The target was the pilus assembly protein from Rhodobacterales.

Target sequence: MSWLYLKHLLKSFRDDERGSFMVESVIAFPLLFWTVCATYEFFEVHRYKSVRIKATYTIADMLSREQAEVTETYIDNAKILFDEITNDAGQNQLRITIIRYDADDDDYDVAWSKLRGEGRMRVLRSRDTRDQHDKFPIMSDGEQVIVVESVSEYDSLFGLVFGDSINIDTRVFTSIRFAPQLCFEECTS

Starting binder sequence: SRREDIRAARAELARMKARAQREYTKAIVRAQNAGASQETYYRIFTAMNRYVERLERLMRELKALE

The predicted pose of the binder on its target:
């Protein structure tokens, strides 16, 4: 097909009195397409977060039922489960922490903290929990609480609403239901 | 020798652990694809952790005899 045919077609399009309608449609179509893509991305981010909240809750529930000591293998298997529930092995970071309240100091100590996956989170230490009463539930002296946290990087498909990527965070607190405490490999007091 | 037999037994237990981890991943994937409940994930997760904990205990006991 020669370029002369294309030129003729374009000239016919431009000269048409109804071409004003066609030009308005050509301008409006990108706006409509952008709106559809932005709506999709907005709902996709919500789905992405919802799946990770469900996965975080699942891990927390399993830990709350645990009666034996937790091992490195246990944490590995929890991360595998989290990644499979979210269908995303490469973008998740999972942190599991046991916090103990000390009424004598009116402060919080980290009994243990374990982290899996690459990302911005680091294991929690007792210095990271000091003077943060507003961040933790009300606890009795010596009570231990399970904290399960995740951070995942959402890579935006279009970059229209949230830019190129954002971090999605989850955090769940739960109690130890079937044991007096949940130790990592060996109990220390 | 006795030392060689203990090392061979520990190596077998390590192979059993590695196989179990592969089967665990497959079981979780199958459960996910079948739309499994939270209780099904809990059963698979718990069974795997109990099995591996037992293997690791046996490996430690054999090393103590070496």
């Amino acid at each position: 097909m020669s370029w002369l045919y294309l030129k003729h077609l374009l000239k016919s399009f431009r000269d048409d009195e109804r071409g004003s309608f066609m030009v308005e449609s050509v301008i409006a179509f990108p706006l409509l397409f952008w709106t559809v893509c932005a709506t999709y991305e907005f709902f996709e981010v919500h789905r992405y977060k919802s799946v990770r909240i469900k996965a975080t809750y699942t891990i927390a529930d399993m830990l709350s039922r645990e009666q034996a000591e937790v091992t490195e293998t246990y944490i590995d298997n929890a991360k595998i489960l989290f990644d499979e529930i979210t269908n995303d092995a490469g973008q998740n970071q999972l942190r599991i922490t046991i916090i103990r309240y000390d009424a004598d100091d009116d402060d919080y100590d980290v009994a243990w903290s374990k982290l899996r996956g690459e990302g911005r989170m680091r294991v929690l230490r007792s210095r990271d929990t000091r003077d943060q009463h507003d961040k933790f539930p009300i606890m009795s002296d010596g009570e231990q609480v399970i904290v399960v946290e995740s951070v995942s990087e959402y890579d935006s498909l279009f970059g229209l609403v949230f830019g190129d990527s954002i971090n999605i965070d989850t955090r769940v607190f739960t109690s130890i239901r079937f044991a007096p405490q949940l130790c990592f490999e060996e109990c220390t007091s | 020798s006795r030392r060689e037999d203990i090392r061979a037994a520990r190596a077998e237990l390590a192979r059993m652990k590695a196989r179990a981890q592969r089967e665990y991943t497959k079981a979780i994937v199958r459960a996910q694809n079948a739309g499994a409940s939270q209780e099904t994930y809990y059963r698979i997760f718990t069974a795997m952790n109990r099995y591996v904990e037992r293997l690791e205990r046996l490996m430690r006991e054999l090393k103590a005899l070496e």

All structures and outcomes described here came from computational predictions of the binding interface, and none was measured.

The first mutant carried V52→A in helix 2 of the binder, where the valine had rested against target T73. It was strongly favored by the calculation and became the baseline. The alanine only grazed T73, while binder T25, in helix 1, gained a contact with target I80. The shorter side chain may have let the helices of this particular design settle differently, so that the benefit arose away from the substituted site.

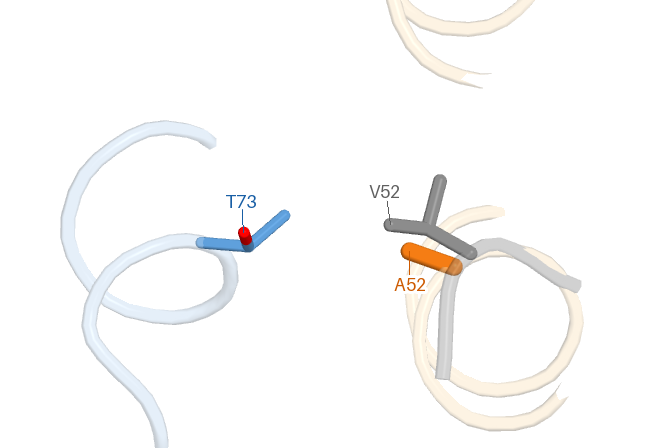
Binder V52→A beside target T73, with the old side chain in gray, the new one in orange and the target in blue. The close-ups each come from a single predicted structure, whose polar contacts are dashed; the text counts only contacts that most of the models share.

The next mutant combined R50→G, E53→D and E56→P in helix 2. Binder R50 had formed a salt bridge with target E66, E53 had lain near the like charge of target E69, and E56 had hydrogen-bonded to target T73. The calculation strongly disfavored the combination. G50 and P56 made no lasting contact, D53 scarcely reached target T71, and helix 1 lost contacts with target T73, N77 and I80, although binder F45 and M48 gained some packing. Glycine and proline both tend to destabilize helices, which may have compounded the loss of polar contacts, but no single substitution could be blamed.

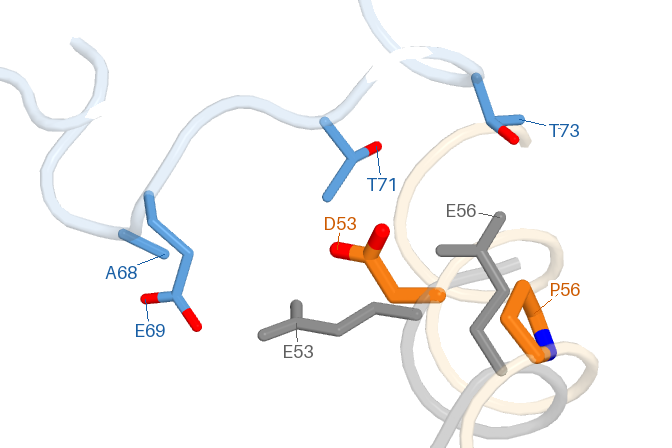
Binder E56→P and E53→D, with target A68, E69, T71 and T73.

E39→D, A52→K and E56→Q were then made together in helix 2. In the baseline, these positions supplied a salt bridge to target R65, a marginal contact with target T73 and a hydrogen bond to that same threonine, respectively. This mutant was expected to be a much weaker binder, and it could not be placed reliably on the target. A long, charged lysine may have been hard to accommodate near T73, but its effect could not be separated from those of the other substitutions.

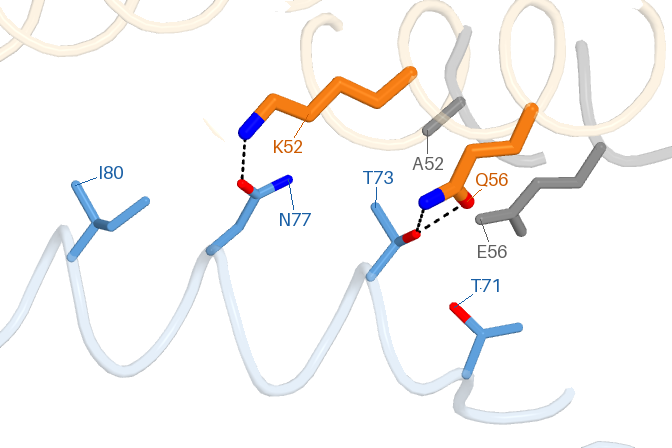
Binder A52→K and E56→Q, with target T71, T73, N77 and I80.

In helix 1, K17→Y replaced a lysine that hydrogen-bonded to target T73. Predicted binding was essentially unchanged, and the lysine was kept. The tyrosine lay against T73, and binder Y41, F45 and M48 gained contacts while Q21, T25 and V29 lost others. Gains along helix 2 may have offset the losses along helix 1.

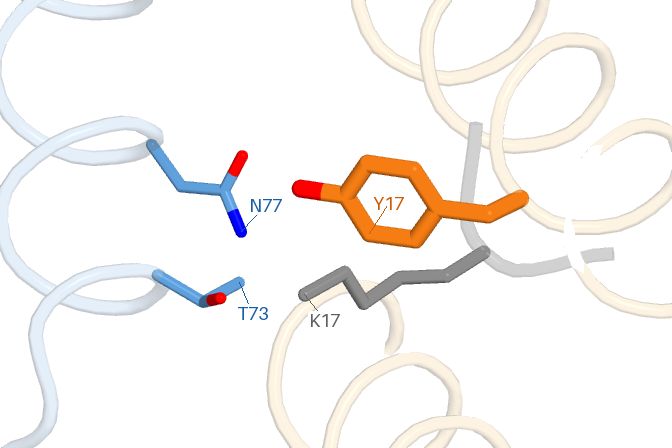
Binder K17→Y, with target T73 and N77.

D5→R reversed a charge early in helix 1, at a position with no persistent target contact. The calculation favored this mutant, which became the new baseline. The arginine made no stable contact either, but the binder shifted on the target. Binder T25 now met target L81, V29 met target I85, and Q32 hydrogen-bonded to target T58, while binder K17 and Y24 let go of target T73 and N77, respectively. The effect was presumably indirect, since the contacts did not explain how position 5 caused the shift.

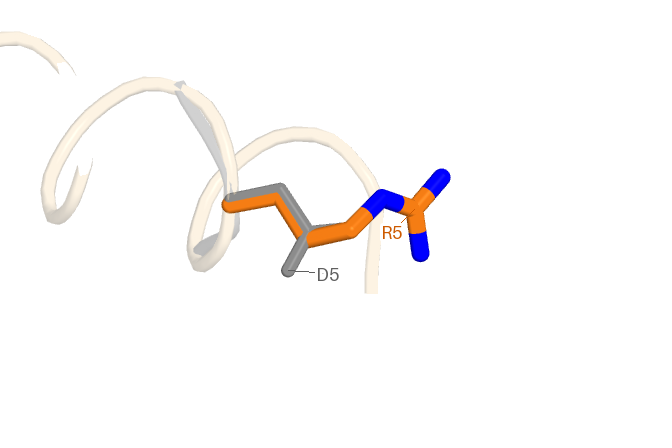
Binder D5→R, with the old binder laid onto the new pose and no target residue near enough to be drawn.

Y42→H altered a helix 2 tyrosine that lay against target M62, R65 and E66 and also hydrogen-bonded to E66. The mutant was expected to be a weaker binder and was not retained. Histidine preserved the contacts with M62 and R65 but lost those with E66, probably because its smaller ring could not match the reach of the tyrosine and its hydroxyl.

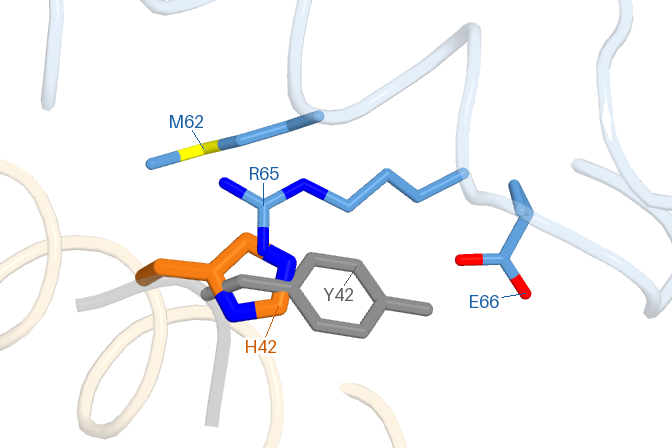
Binder Y42→H, with target M62, R65 and E66.

The substitution Q32→Y, in helix 1, replaced the glutamine that hydrogen-bonded to target T58. It was heavily disfavored by the calculation. The tyrosine leaned on target K54, and the bond to T58 was gone. A slender, flexible amide apparently suited the threonine hydroxyl in a way that a bulky, rigid ring did not.

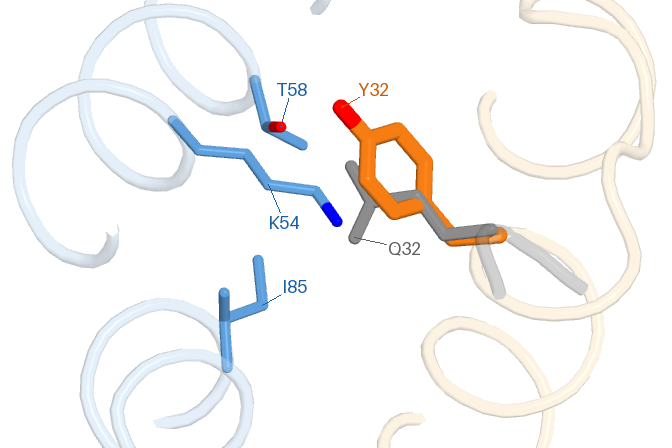
Binder Q32→Y, with target K54, T58 and I85.

Another mutant joined K26→Y and V29→Y in helix 1 with F45→I in helix 2. Binder K26 had only brushed target E84, V29 had rested on target E84 and I85, and F45 had nestled among target M62, Y74, N77, A78 and L81. Much weaker binding was predicted, and no dependable bound arrangement emerged. Loss of the well-surrounded phenylalanine ring was a plausible cause, although this mutant alone could not exclude crowding by the added tyrosines.

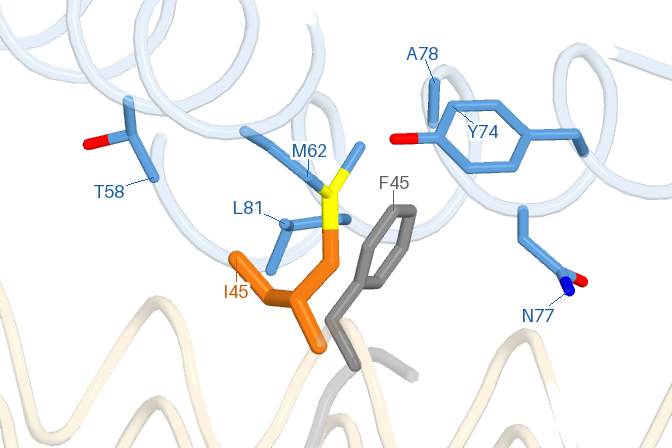
Binder F45→I, with target T58, M62, Y74, N77, A78 and L81.

E53→L exchanged a helix 2 glutamate that hydrogen-bonded to target T71 and lay against both T71 and T73. The calculation showed no clear preference, so the baseline stood. The leucine contacted target E69 instead, and the binder moved, restoring the hydrogen bonds of its K17 and Y24 while its T25 and V29 gave up some packing. The two arrangements appeared to be of similar value.

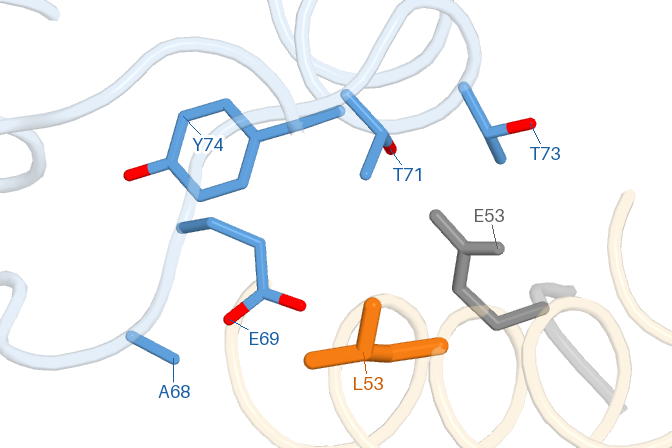
Binder E53→L, with target A68, E69, T71, T73 and Y74.

R19→K in helix 1 was next combined with Y41→L and Y51→F in helix 2. Of the original residues, only Y41 had a consistent partner, target M62. This mutant was expected to be a stronger binder, and all three substitutions passed into the baseline. L41 made only glancing contact with target T58 and M62, and neither K19 nor F51 engaged the target steadily, so the contacts did not account for the gain. Leucine's preference for helices may have helped, but none of the substitutions was tested alone.

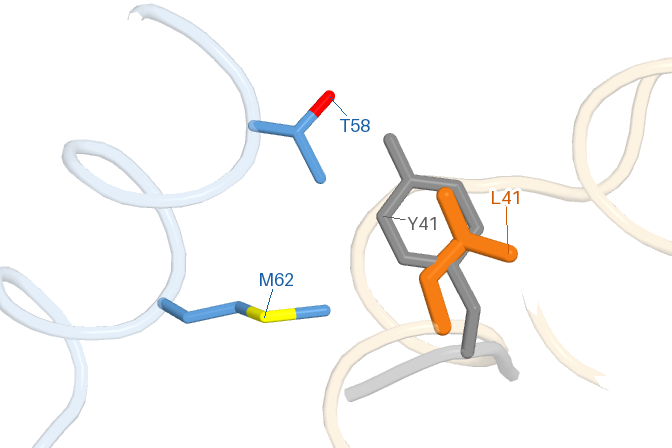
Binder Y41→L, with target T58 and M62.

The following mutant carried T25→N and I28→V in helix 1 and M48→S in helix 2. Binder T25 had fitted against target I80, L81 and E84, I28 against target L81, and M48 against target N77. The calculation disfavored it by a wide margin. N25 retained only I80, V28 touched L81 and E84, and S48 hydrogen-bonded to N77. Binder Y24 gained contacts, but V29 parted from target I85 and Q32 from target K54 and T58. Smaller or more polar side chains probably covered this largely hydrophobic surface less well, though their individual contributions were unresolved.

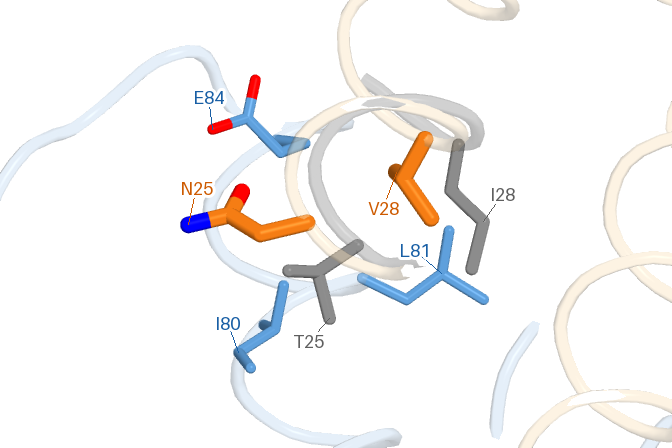
Binder T25→N and I28→V near target I80, L81 and E84, with the old binder laid onto the new pose.

F45→S changed only the helix 2 phenylalanine that sat among target M62, Y74, N77, A78 and L81. The result was expected to be a far weaker binder, and its position on the target could not be assigned with confidence. A small, polar serine presumably left bare the mostly nonpolar patch that the ring had covered.

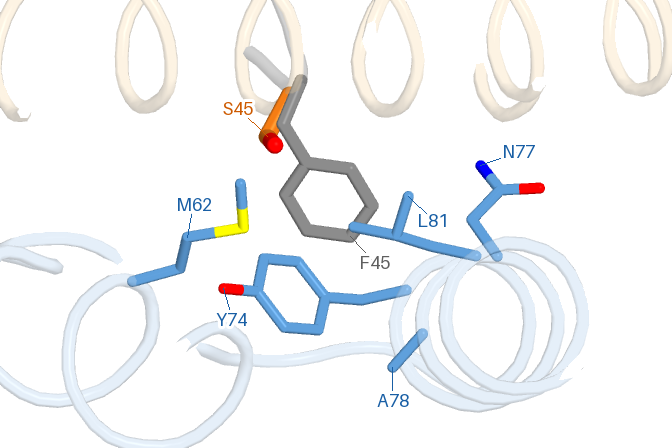
Binder F45→S near target M62, Y74, N77, A78 and L81, with the mutant laid onto the earlier design's pose.

A52→V restored the starting residue at a helix 2 position where alanine lightly touched target T73 and N77. It was neither favored nor disfavored, and alanine stayed in the baseline. The valine again rested on T73. Binder K26 gained a contact with target E84 and binder E56 engaged T73, while binder N49 and E53 lost packing against target Y74 and T71, respectively. The large early advantage of alanine therefore seemed to depend on the surrounding sequence and pose, both of which had since changed.

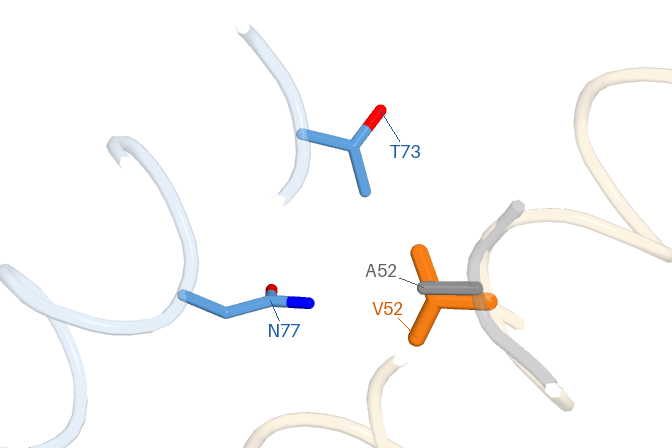
Binder A52→V, with target T73 and N77.

T46→S removed a methyl group from a helix 2 residue that had no regular contact with the target. Predicted binding stayed about the same, and the substitution was not carried forward. The serine just skimmed target E66, as might be expected of a conservative change at the rim of the interface.

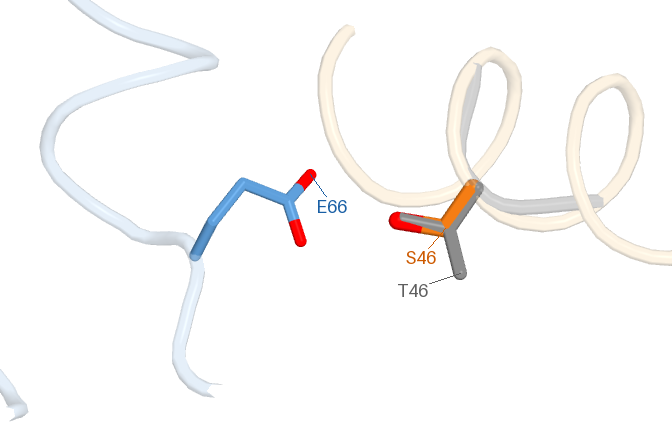
Binder T46→S beside target E66.

With F45→W, tryptophan took the place of the phenylalanine lying against target M62, Y74, N77, A78 and L81. The calculation rated the mutant level with the baseline, which was kept. Tryptophan maintained all of these contacts and added a hydrogen bond to Y74, and binder E39 formed a salt bridge with target R65. The site evidently had room for a larger aromatic ring, while the added polar contacts may have done little more than repay the cost of displacing water.

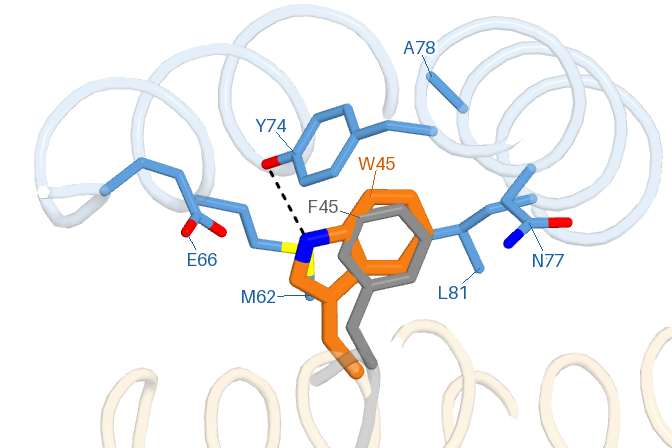
Binder F45→W, with target M62, E66, Y74, N77, A78 and L81.

E39→W replaced a helix 2 glutamate that, in the baseline, made only slight contact with target R65. The mutant was expected to bind about equally well and was not adopted. Tryptophan touched R65 just as lightly, suggesting that its large ring found no useful surface to cover.

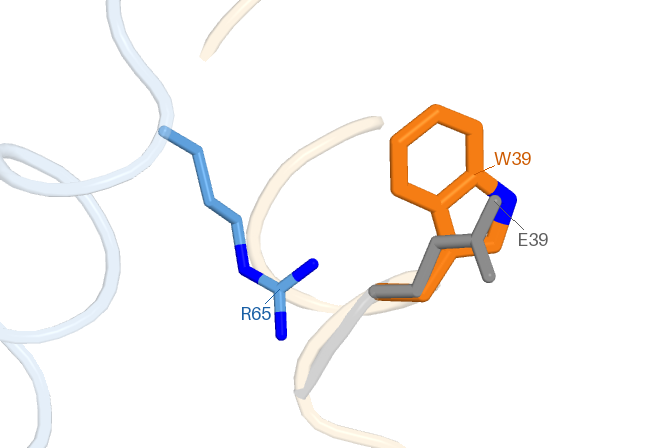
Binder E39→W beside target R65.

The same glutamate, at the fringe of target R65, was then shortened by E39→A. The calculation was again indifferent, and the baseline was unchanged. Alanine also remained in marginal contact with R65. Since acidic, bulky and small residues fared alike, position 39 appeared to contribute little in this pose.

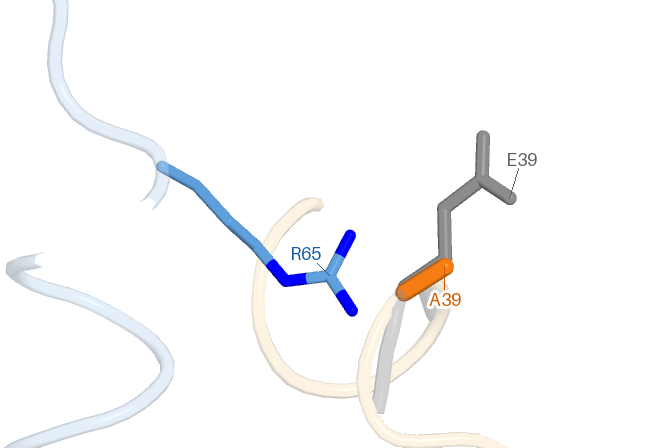
Binder E39→A beside target R65.

F45→I was also made on its own, placing a branched aliphatic side chain where the ring had met target M62, Y74, N77, A78 and L81. It was strongly disfavored, and the prediction yielded no trustworthy complex. This substitution was thus sufficient to reproduce the loss seen when it accompanied K26→Y and V29→Y, although that did not show the tyrosines to be harmless. Taken with the serine and tryptophan mutants, it suggested that hydrophobicity alone was insufficient and that the site required the reach and flat face of an aromatic ring.

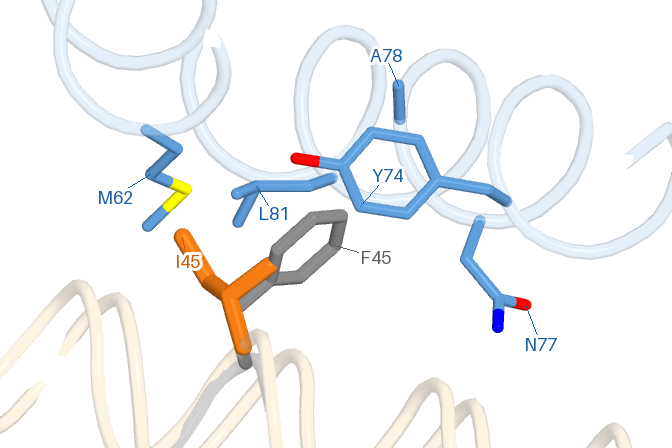
Binder F45→I near target M62, Y74, N77, A78 and L81, with the mutant laid onto the earlier design's pose.

The best design overall carried D5→R, R19→K, Y41→L, Y51→F and V52→A. Its interface was predicted with confidence, and it was expected to be a much stronger binder than the starting design.

Final binder sequence: SRRERIRAARAELARMKAKAQREYTKAIVRAQNAGASQETLYRIFTAMNRFAERLERLMRELKALE

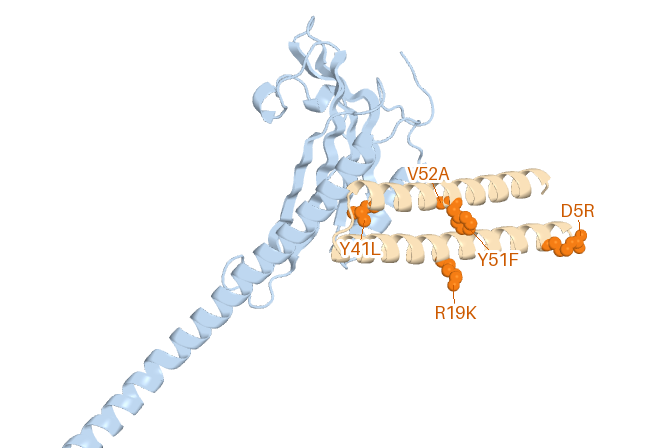
The whole final complex, with the target in pale blue, the binder in pale orange and the side chains that differ from the start as orange spheres.

Above all, the predictions favored an aromatic residue at binder position 45, either phenylalanine or tryptophan, seated among target M62, Y74, N77, A78 and L81. Nearby, they preferred tyrosine to histidine at position 42, where it covered target M62 and R65 and hydrogen-bonded to target E66. On helix 1, they favored glutamine at position 32, bonded to target T58, and the retention of T25, I28 and V29 along the target surface formed by I80, L81, E84 and I85, although these three were only altered in combinations. Binder Q21, M48 and N49 surrounded target N77 in the final model, but their separate contributions were not tested.

The calculation tolerated the single substitutions tried at binder positions 17, 39, 46 and 53, and accepted either alanine or valine at position 52 in the final background. Its gains came from positions at or beyond the edge of the interface, with the central residues left intact. The changes it argued against were serine or isoleucine at position 45, tyrosine at 32 and histidine at 42. On the less specific evidence of combined mutants, it also disfavored smaller or more polar residues across positions 25, 28 and 48, the set that placed lysine at 52, and the set that brought glycine and proline into helix 2.